# Side-chain substitutions in a minibinder against a DUF1249 protein

The target was a DUF1249 domain-containing protein from a Gammaproteobacteria bacterium.

Target sequence: MKEYLKLKNLHSLFERNFFLLNSLVDDFDENKKKVFEIPIKDENKKVAISTTKLSNYTFDIELNININPVEENTTFKVRVYLEAKMAEVISLQSFHSNLIDIIPTIKKFGFQRDERTQWNKFLNEFLVFCTKEGLAESDNLPARFQ

Starting minibinder: SELEKLKAEFEYYHQEKLRQARKMFSDPDFDLDDPDDYKKYKDLALRNEKILQEIRDKIRKVKQ

Computed backbone of the complex, before any changes:
Amino acid sequence: MKEYLKLKNLHSLFERNFFLLNSLVDDFDENKKKVFEIPIKDENKKVAISTTKLSNYTFDIELNININPVEENTTFKVRVYLEAKMAEVISLQSFHSNLIDIIPTIKKFGFQRDERTQWNKFLNEFLVFCTKEGLAESDNLPARFQ
Amino acid sequence: SELEKLKAEFEYYHQEKLRQARKMFSDPDFDLDDPDDYKKYKDLALRNEKILQEIRDKIRKVKQ
Repeated sequence: MKEYLKLKNLHSLFERNFFLLNSLVDDFDENKKKVFEIPIKDENKKVAISTTKLSNYTFDIELNININPVEENTTFKVRVYLEAKMAEVISLQSFHSNLIDIIPTIKKFGFQRDERTQWNKFLNEFLVFCTKEGLAESDNLPARFQ
Repeated sequence: SELEKLKAEFEYYHQEKLRQARKMFSDPDFDLDDPDDYKKYKDLALRNEKILQEIRDKIRKVKQ
């Protein structure tokens, strides 16, 4: 029962992340790079999205965020399953201090022991943040609504 | 051209999709962890994807 409920909760998070990610991009297309900005500590930081096609219905998405220019980028590697309408994080590379800057709720909830659930919850919170605060000058995200 | 009109229409509805989601998430009473609120978001996302997919299909036809 506990393992079944844990898997069900994780799959719900995968579905939510799919819809959020699909909302930020206009197409999962490996020939298009998407770039937008997010405000961090009164500076605009770039988020770059690149896509790799694995099959007609499966894509890998890499989200790269340059929070601190002297450190390695924060990188989410996400696998997208179009038929299932699910997106799952397959790896997350980041210093913890950089995660705190892009995921406002980490200070409230902390770091959890289940890395798969934690990574996908971090992605969920990050995508909500991007939706609320994202700035774009191109055909990726709106720069302004006015 | 017809292609330029379709690309502009796509961009308009893509921006509208983002505006609607931003408005919903910025509401202090909205909680994505609440199943009823998630259903509202999911229904909105599916409706917008249907609109955008129809425009994508028209663009594909013009390019062929």

All structures and outcomes described here came from computational prediction, and none was measured in an assay.

## 1. Lys17Pro + Leu32Phe + Tyr38Arg

Predicted binding after Lys17Pro + Leu32Phe + Tyr38Arg was greatly reduced, and the starting design remained the current lead. The candidate could not be placed reliably. Binder Lys17 had hydrogen-bonded to the target backbone at Asn22 and Ser23, while Leu32 and Tyr38 had engaged target Arg16. Proline may have disrupted the first helix, and arginine may have repelled Arg16, but neither effect was isolated.

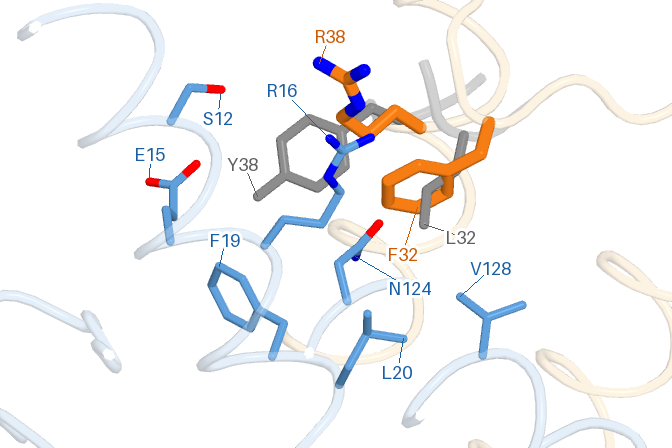
Leu32Phe and Tyr38Arg overlaid on the earlier pose near target Glu15, Arg16 and Leu20, with old side chains gray, new ones orange and target residues blue. Here and below, any dashes link polar atoms that lie close in one sampled model; some don't hold up in repeat predictions, and the text doesn't count them.

## 2. Glu11Gln + Ala21Tyr + Arg22Lys

For Glu11Gln + Ala21Tyr + Arg22Lys, the prediction was no real difference. Binder Lys22 still rested against target Lys132 but lacked the arginine's hydrogen bonds to backbone at Thr131, Lys132 and Gly134. Binder Tyr21 reached target Ser23, and Gln11 grazed target Pro142. Gains and losses may have cancelled, and none of the substitutions was kept.

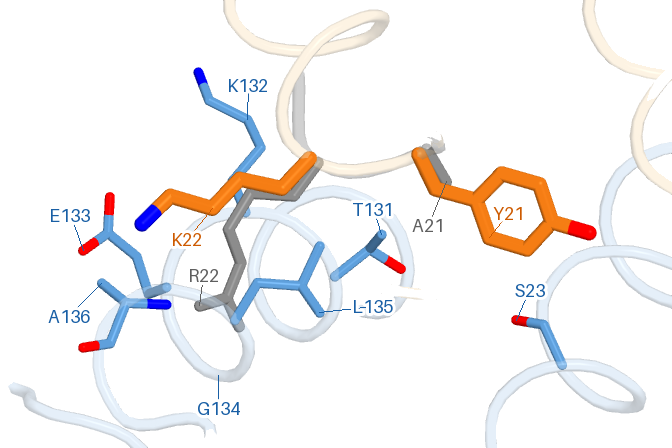
Arg22Lys and Ala21Tyr near target Ser23, Thr131, Lys132 and Gly134.

## 3. Glu11Asn

Glu11Asn left predicted binding essentially unchanged and was not adopted. Neither side chain held a lasting contact with the target, which suggested that the charge at binder position 11 mattered little.

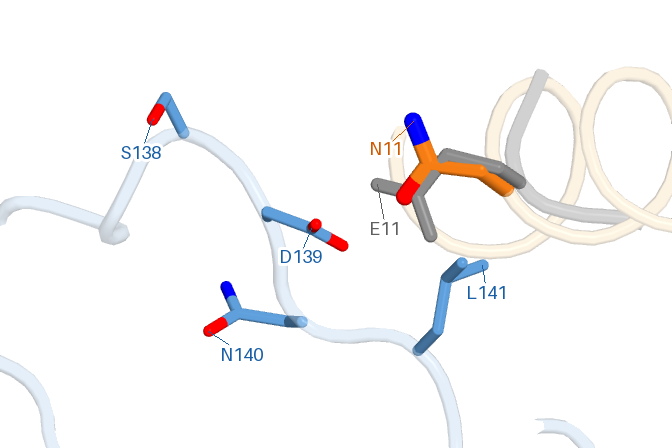
Glu11Asn near target Ser138, Asp139, Asn140 and Leu141.

## 4. Gln15Met

The modelled interface after Gln15Met was plausibly as stable as before. Binder Gln15 had only brushed target Leu141, Pro142 and Phe145, whereas methionine settled against Phe145. This hydrophobic contact with the target's tail brought no evident benefit, and glutamine stayed.

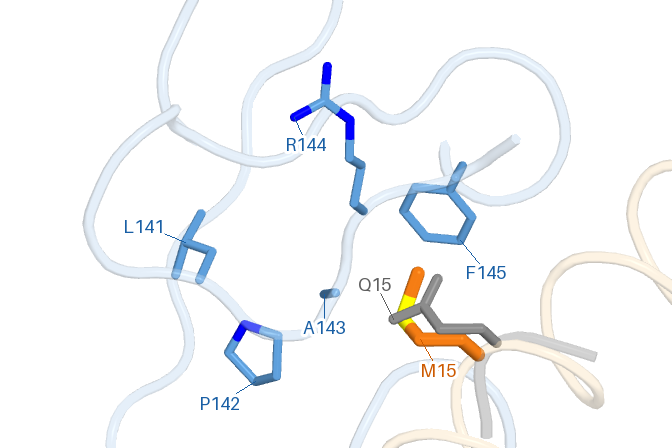
Gln15Met beside target Leu141, Pro142 and Phe145.

## 5. Tyr41Lys

Binding after Tyr41Lys was predicted to fall sharply, and the candidate, lacking a dependable bound arrangement, was dropped. Binder Tyr41 in the second helix had lain against target Phe19 and Leu20 and hydrogen-bonded to the Phe19 backbone. A flexible, charged lysine was probably a poor replacement for a ring on this hydrophobic patch.

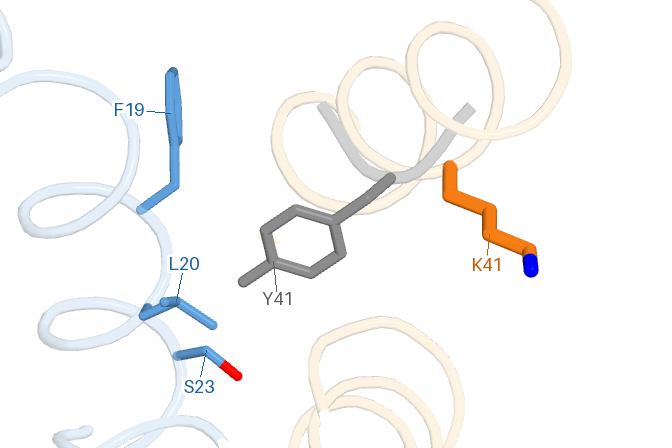
Tyr41Lys overlaid on the earlier pose beside target Phe19, Leu20 and Ser23.

## 6. Glu11Asp + Arg22Glu + Leu32Glu

The computed verdict on Glu11Asp + Arg22Glu + Leu32Glu was far worse, with no credible complex, so the current lead stood. Glutamate at binder position 22 could not donate the hydrogen bonds that arginine had made to target backbone carbonyls, and might have been repelled by them. Leu32Glu also put a charge in the loop facing target Arg16. The blame could not be apportioned from this candidate.

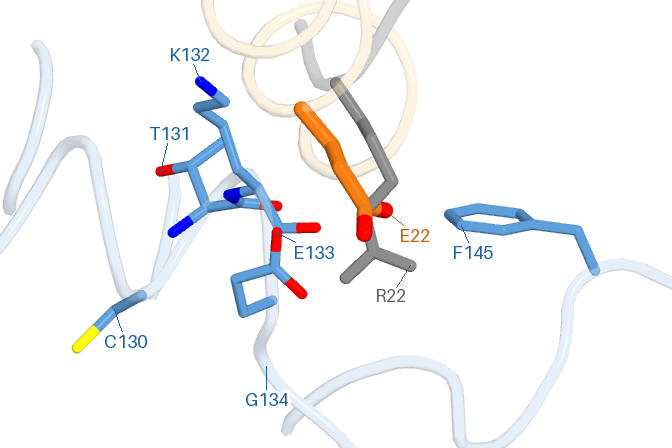
Arg22Glu overlaid on the earlier pose near target Thr131, Lys132 and Gly134.

## 7. Glu11Asp

Glu11Asp alone left modelled binding about the same and was not retained. Like glutamate, aspartate found no steady partner on the target. The previous candidate's loss therefore probably arose from binder position 22, position 32 or both.

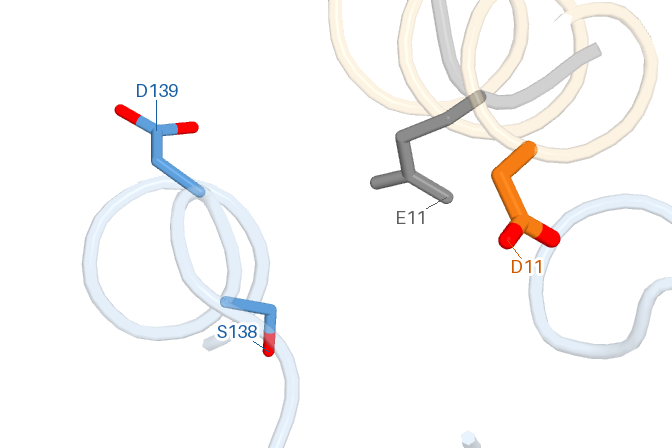
Glu11Asp near target Ser138 and Asp139.

## 8. Glu49Asn

After Glu49Asn, the predicted interface was about as stable as before, and the current lead was unchanged. Asparagine preserved the hydrogen bond from the binder's second helix to target Asn22, so that contact apparently needed no negative charge.

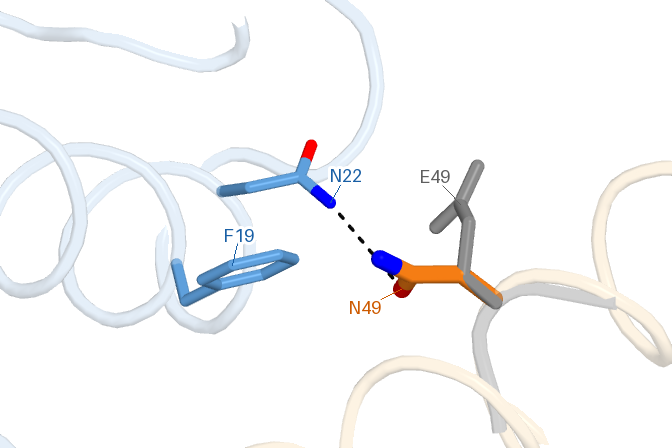
Glu49Asn beside target Phe19 and Asn22.

## 9. Leu32Ile + Tyr41Arg + Leu46Ile

Predicted binding after Leu32Ile + Tyr41Arg + Leu46Ile was severely reduced, leaving no trustworthy placement, and the candidate was discarded. Binder Tyr41 and Leu46 had both covered target Phe19, and the Leu32 backbone had hydrogen-bonded to target Arg16. The earlier lysine result made Tyr41Arg the likeliest cause, although the branched isoleucines may have contributed.

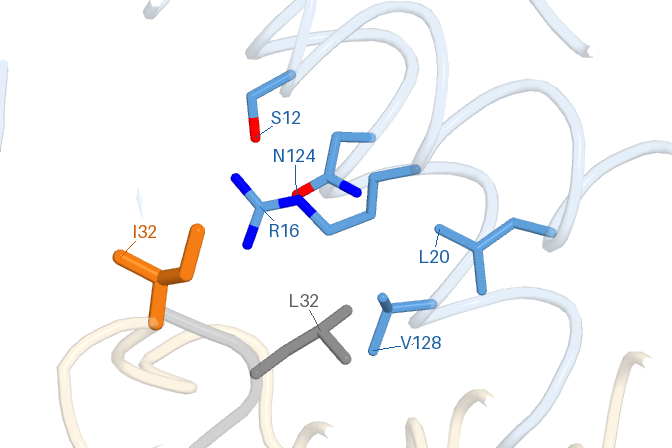
Leu32Ile overlaid on the earlier pose near target Arg16, Leu20 and Val128.

## 10. Ser26Glu

For Ser26Glu, the prediction was no appreciable difference, and serine stayed. Both side chains at the end of the binder's first helix merely skimmed target Lys132. Despite their opposite charges, the glutamate and lysine formed no salt bridge.

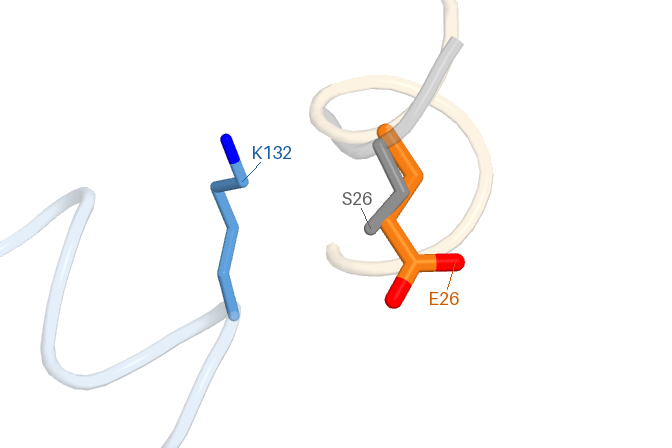
Ser26Glu near target Lys132.

## 11. Tyr41Met

Tyr41Met weakened predicted binding and was rejected. Methionine kept the contact with target Phe19 but lost the backbone hydrogen bond and the contact with target Leu20. The binder shifted, and its Glu49 parted from target Asn22. Hydrophobicity alone seemed to replace only part of what tyrosine supplied.

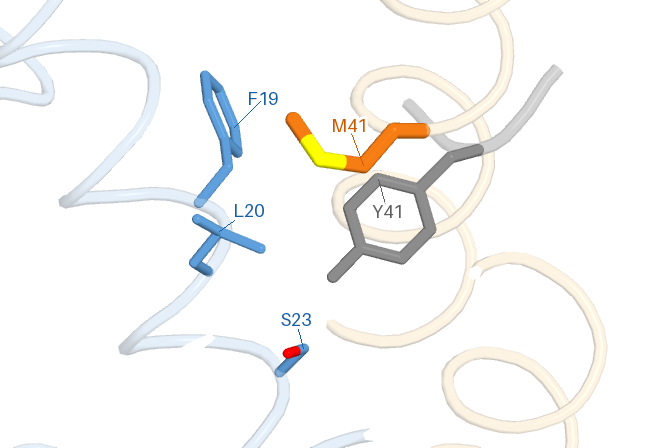
Tyr41Met beside target Phe19, Leu20 and Ser23.

## 12. Tyr41Ile

The computed interface after Tyr41Ile was far less stable, with no convincing bound position, and tyrosine was retained. Short, branched isoleucine probably could not span target Phe19 and Leu20. Taken together, the substitutions at binder position 41 suggested a need for the reach, flat surface and hydroxyl of tyrosine.

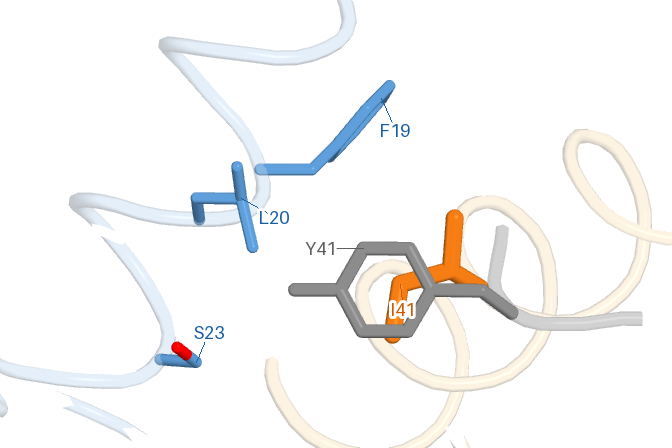
Tyr41Ile overlaid on the earlier pose beside target Phe19, Leu20 and Ser23.

## 13. Glu11Gly + Arg19Tyr + Phe25Trp

Binding after Glu11Gly + Arg19Tyr + Phe25Trp was predicted to be much reduced, and the candidate, which could not be reliably positioned, was set aside. Binder Glu11 and Arg19 had lacked steady target contacts, whereas Phe25 had nestled among target Leu20, Val128, Thr131 and Lys132. Tryptophan may have been too large for that site, though glycine could also have destabilized the helix.

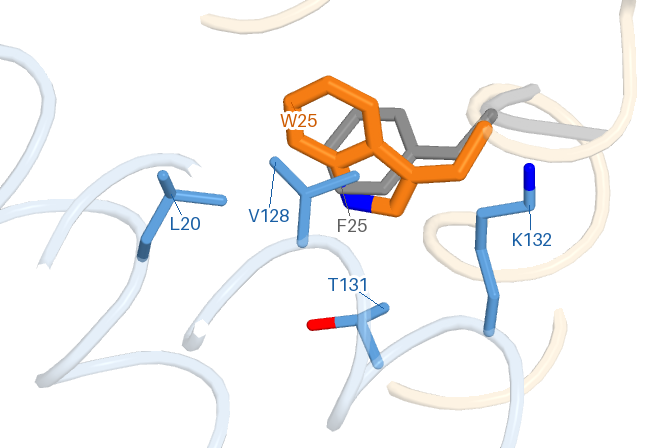
Phe25Trp overlaid on the earlier pose among target Leu20, Val128, Thr131 and Lys132.

## 14. Phe10Tyr

The computed verdict on Phe10Tyr was better, and this candidate became the current lead. The ring on the binder's first helix still lay against target Asp26, and the added hydroxyl hydrogen-bonded to it. Binder His14 gained a hydrogen bond and Lys17 a salt bridge to the same aspartate. Surrounding this acidic loop residue with polar partners plausibly explained the gain.

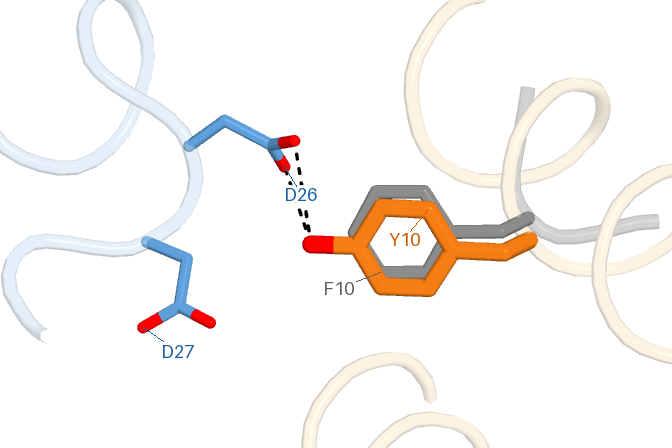
Phe10Tyr beside target Asp26 and Asp27.

## 15. Tyr10Phe + Glu11Trp + Ala45Ser

Tyr10Phe + Glu11Trp + Ala45Ser weakened modelled binding, so the current lead kept Tyr10. The hydrogen bonds from binder positions 10 and 14 to target Asp26 disappeared, as did the Lys17 salt bridge. Binder Trp11 met target Pro142, and Ser45 touched target Phe19 as alanine had. Undoing the previous gain was a likely cause, though not an isolated one.

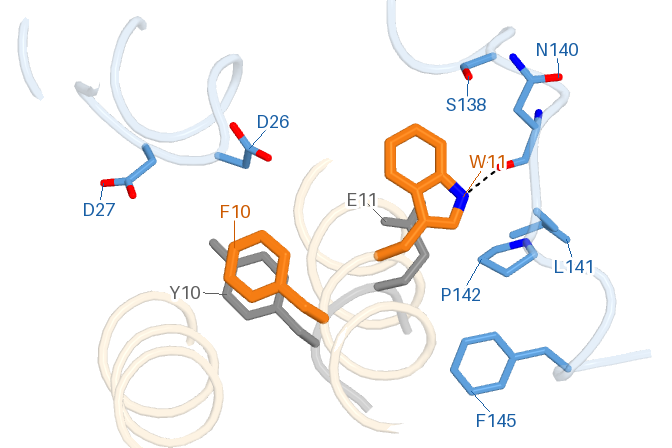
Glu11Trp and Tyr10Phe near target Asp26, Asp27 and Pro142.

## 16. Leu32Glu

The predicted interface after Leu32Glu was less stable, and leucine stayed. Glutamate preserved the binder loop's contacts with target Arg16 and added a hydrogen bond to target Asn124. However, binder Phe25 lost touch with target Thr131, and Lys17 and Arg56 lost their bonds to target Asp26. A charge near target Leu20 and Val128 may have cost more than the new bond returned.

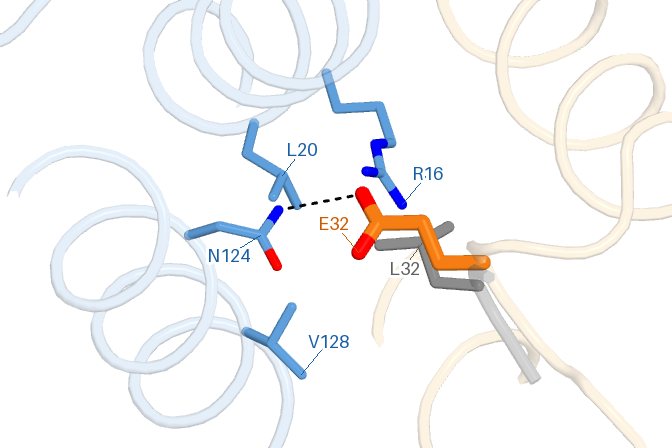
Leu32Glu among target Arg16, Leu20, Asn124 and Val128.

## 17. Asp43Glu

Predicted binding after Asp43Glu was improved, and the substitution joined Tyr10 in the current lead. Neither acid made a steady target contact. Elsewhere, binder Tyr10 left target Asp26 for Asn140 and Leu141, and binder Lys7 also met Leu141. Glutamate generally suits helices better than aspartate, but the contacts did not clearly explain the gain.

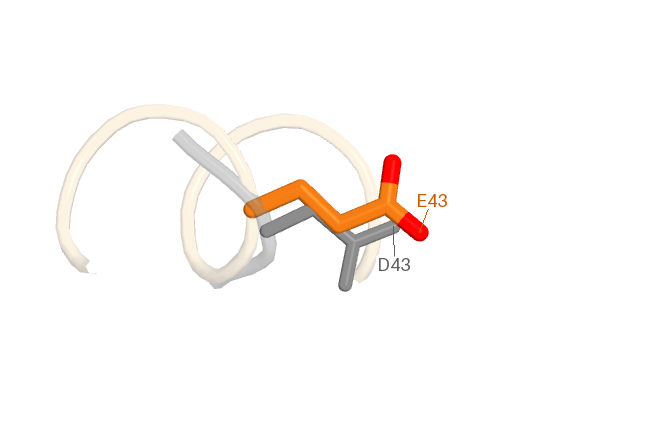
Asp43Glu, with no target residue close enough to be drawn.

## 18. Ser26Glu + Tyr38Asp + Glu49Met

For Ser26Glu + Tyr38Asp + Glu49Met, the prediction was better, and all three were carried forward. Binder Tyr38 had hydrogen-bonded to target Glu15 and leaned on Arg16; aspartate instead formed a salt bridge with Arg16 and a hydrogen bond to target Ser12. Binder Met49 exchanged a hydrogen bond to target Asn22 for packing against Phe18, Phe19, Asn22 and Lys85.

Binder Glu26 still only grazed target Lys132 and had made no difference alone. Charge pairing at position 38 and wider nonpolar coverage at 49 were thus the likelier sources of the gain, though they could not be separated.

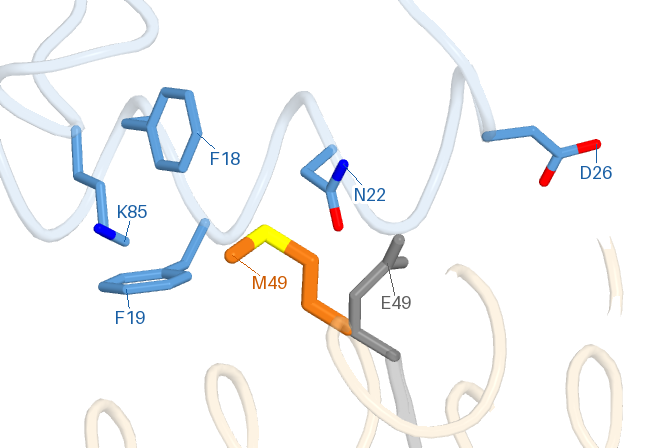
Glu49Met among target Phe18, Phe19, Asn22 and Lys85.

## The final design and what the target favored

The last candidate was the best overall, combining Phe10Tyr + Ser26Glu + Tyr38Asp + Asp43Glu + Glu49Met. Its interface was modelled with confidence, and its predicted binding was far better than that of the starting design.

Final minibinder: SELEKLKAEYEYYHQEKLRQARKMFEDPDFDLDDPDDDKKYKELALRNMKILQEIRDKIRKVKQ

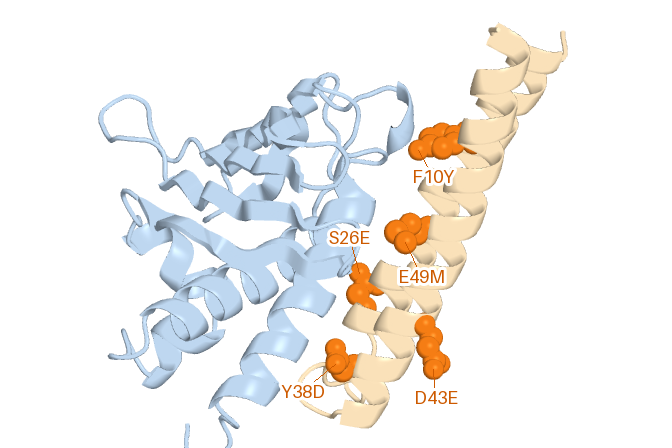
The whole final complex, with the target pale blue, the binder pale orange and the side chains that differ from the start as orange spheres.

The predictions favored hydrophobic coverage of target Phe19 and Leu20. Binder Tyr41 was central, and every replacement tried there fared worse. Ala45, Leu46 and Met49 completed the cover over Phe19, while binder Phe25 filled the site between target Leu20, Val128, Thr131 and Lys132.

Around this core, the favored design used complementary polar groups. Binder Asp38 paired with target Arg16, Lys42 with target Glu15, Asp33 with target Lys121, and Arg56 with target Asp27. Binder Lys17 and Arg22 donated hydrogen bonds to the target backbone. Tyrosine was preferred at binder position 10, although in the final model it only lay against target Asp26 and Arg144, leaving binder His14 to hydrogen-bond with Asp26. Glutamate was preferred at binder position 43 for uncertain reasons, and single substitutions at 11, 15 and 26 offered little.

The predictions argued most directly against replacing binder Tyr41 with a charged or aliphatic side chain, or Leu32 with glutamate. Proline at 17, glutamate at 22, tryptophan at 25 and arginine at 38 also warranted caution, although each was seen only alongside other substitutions.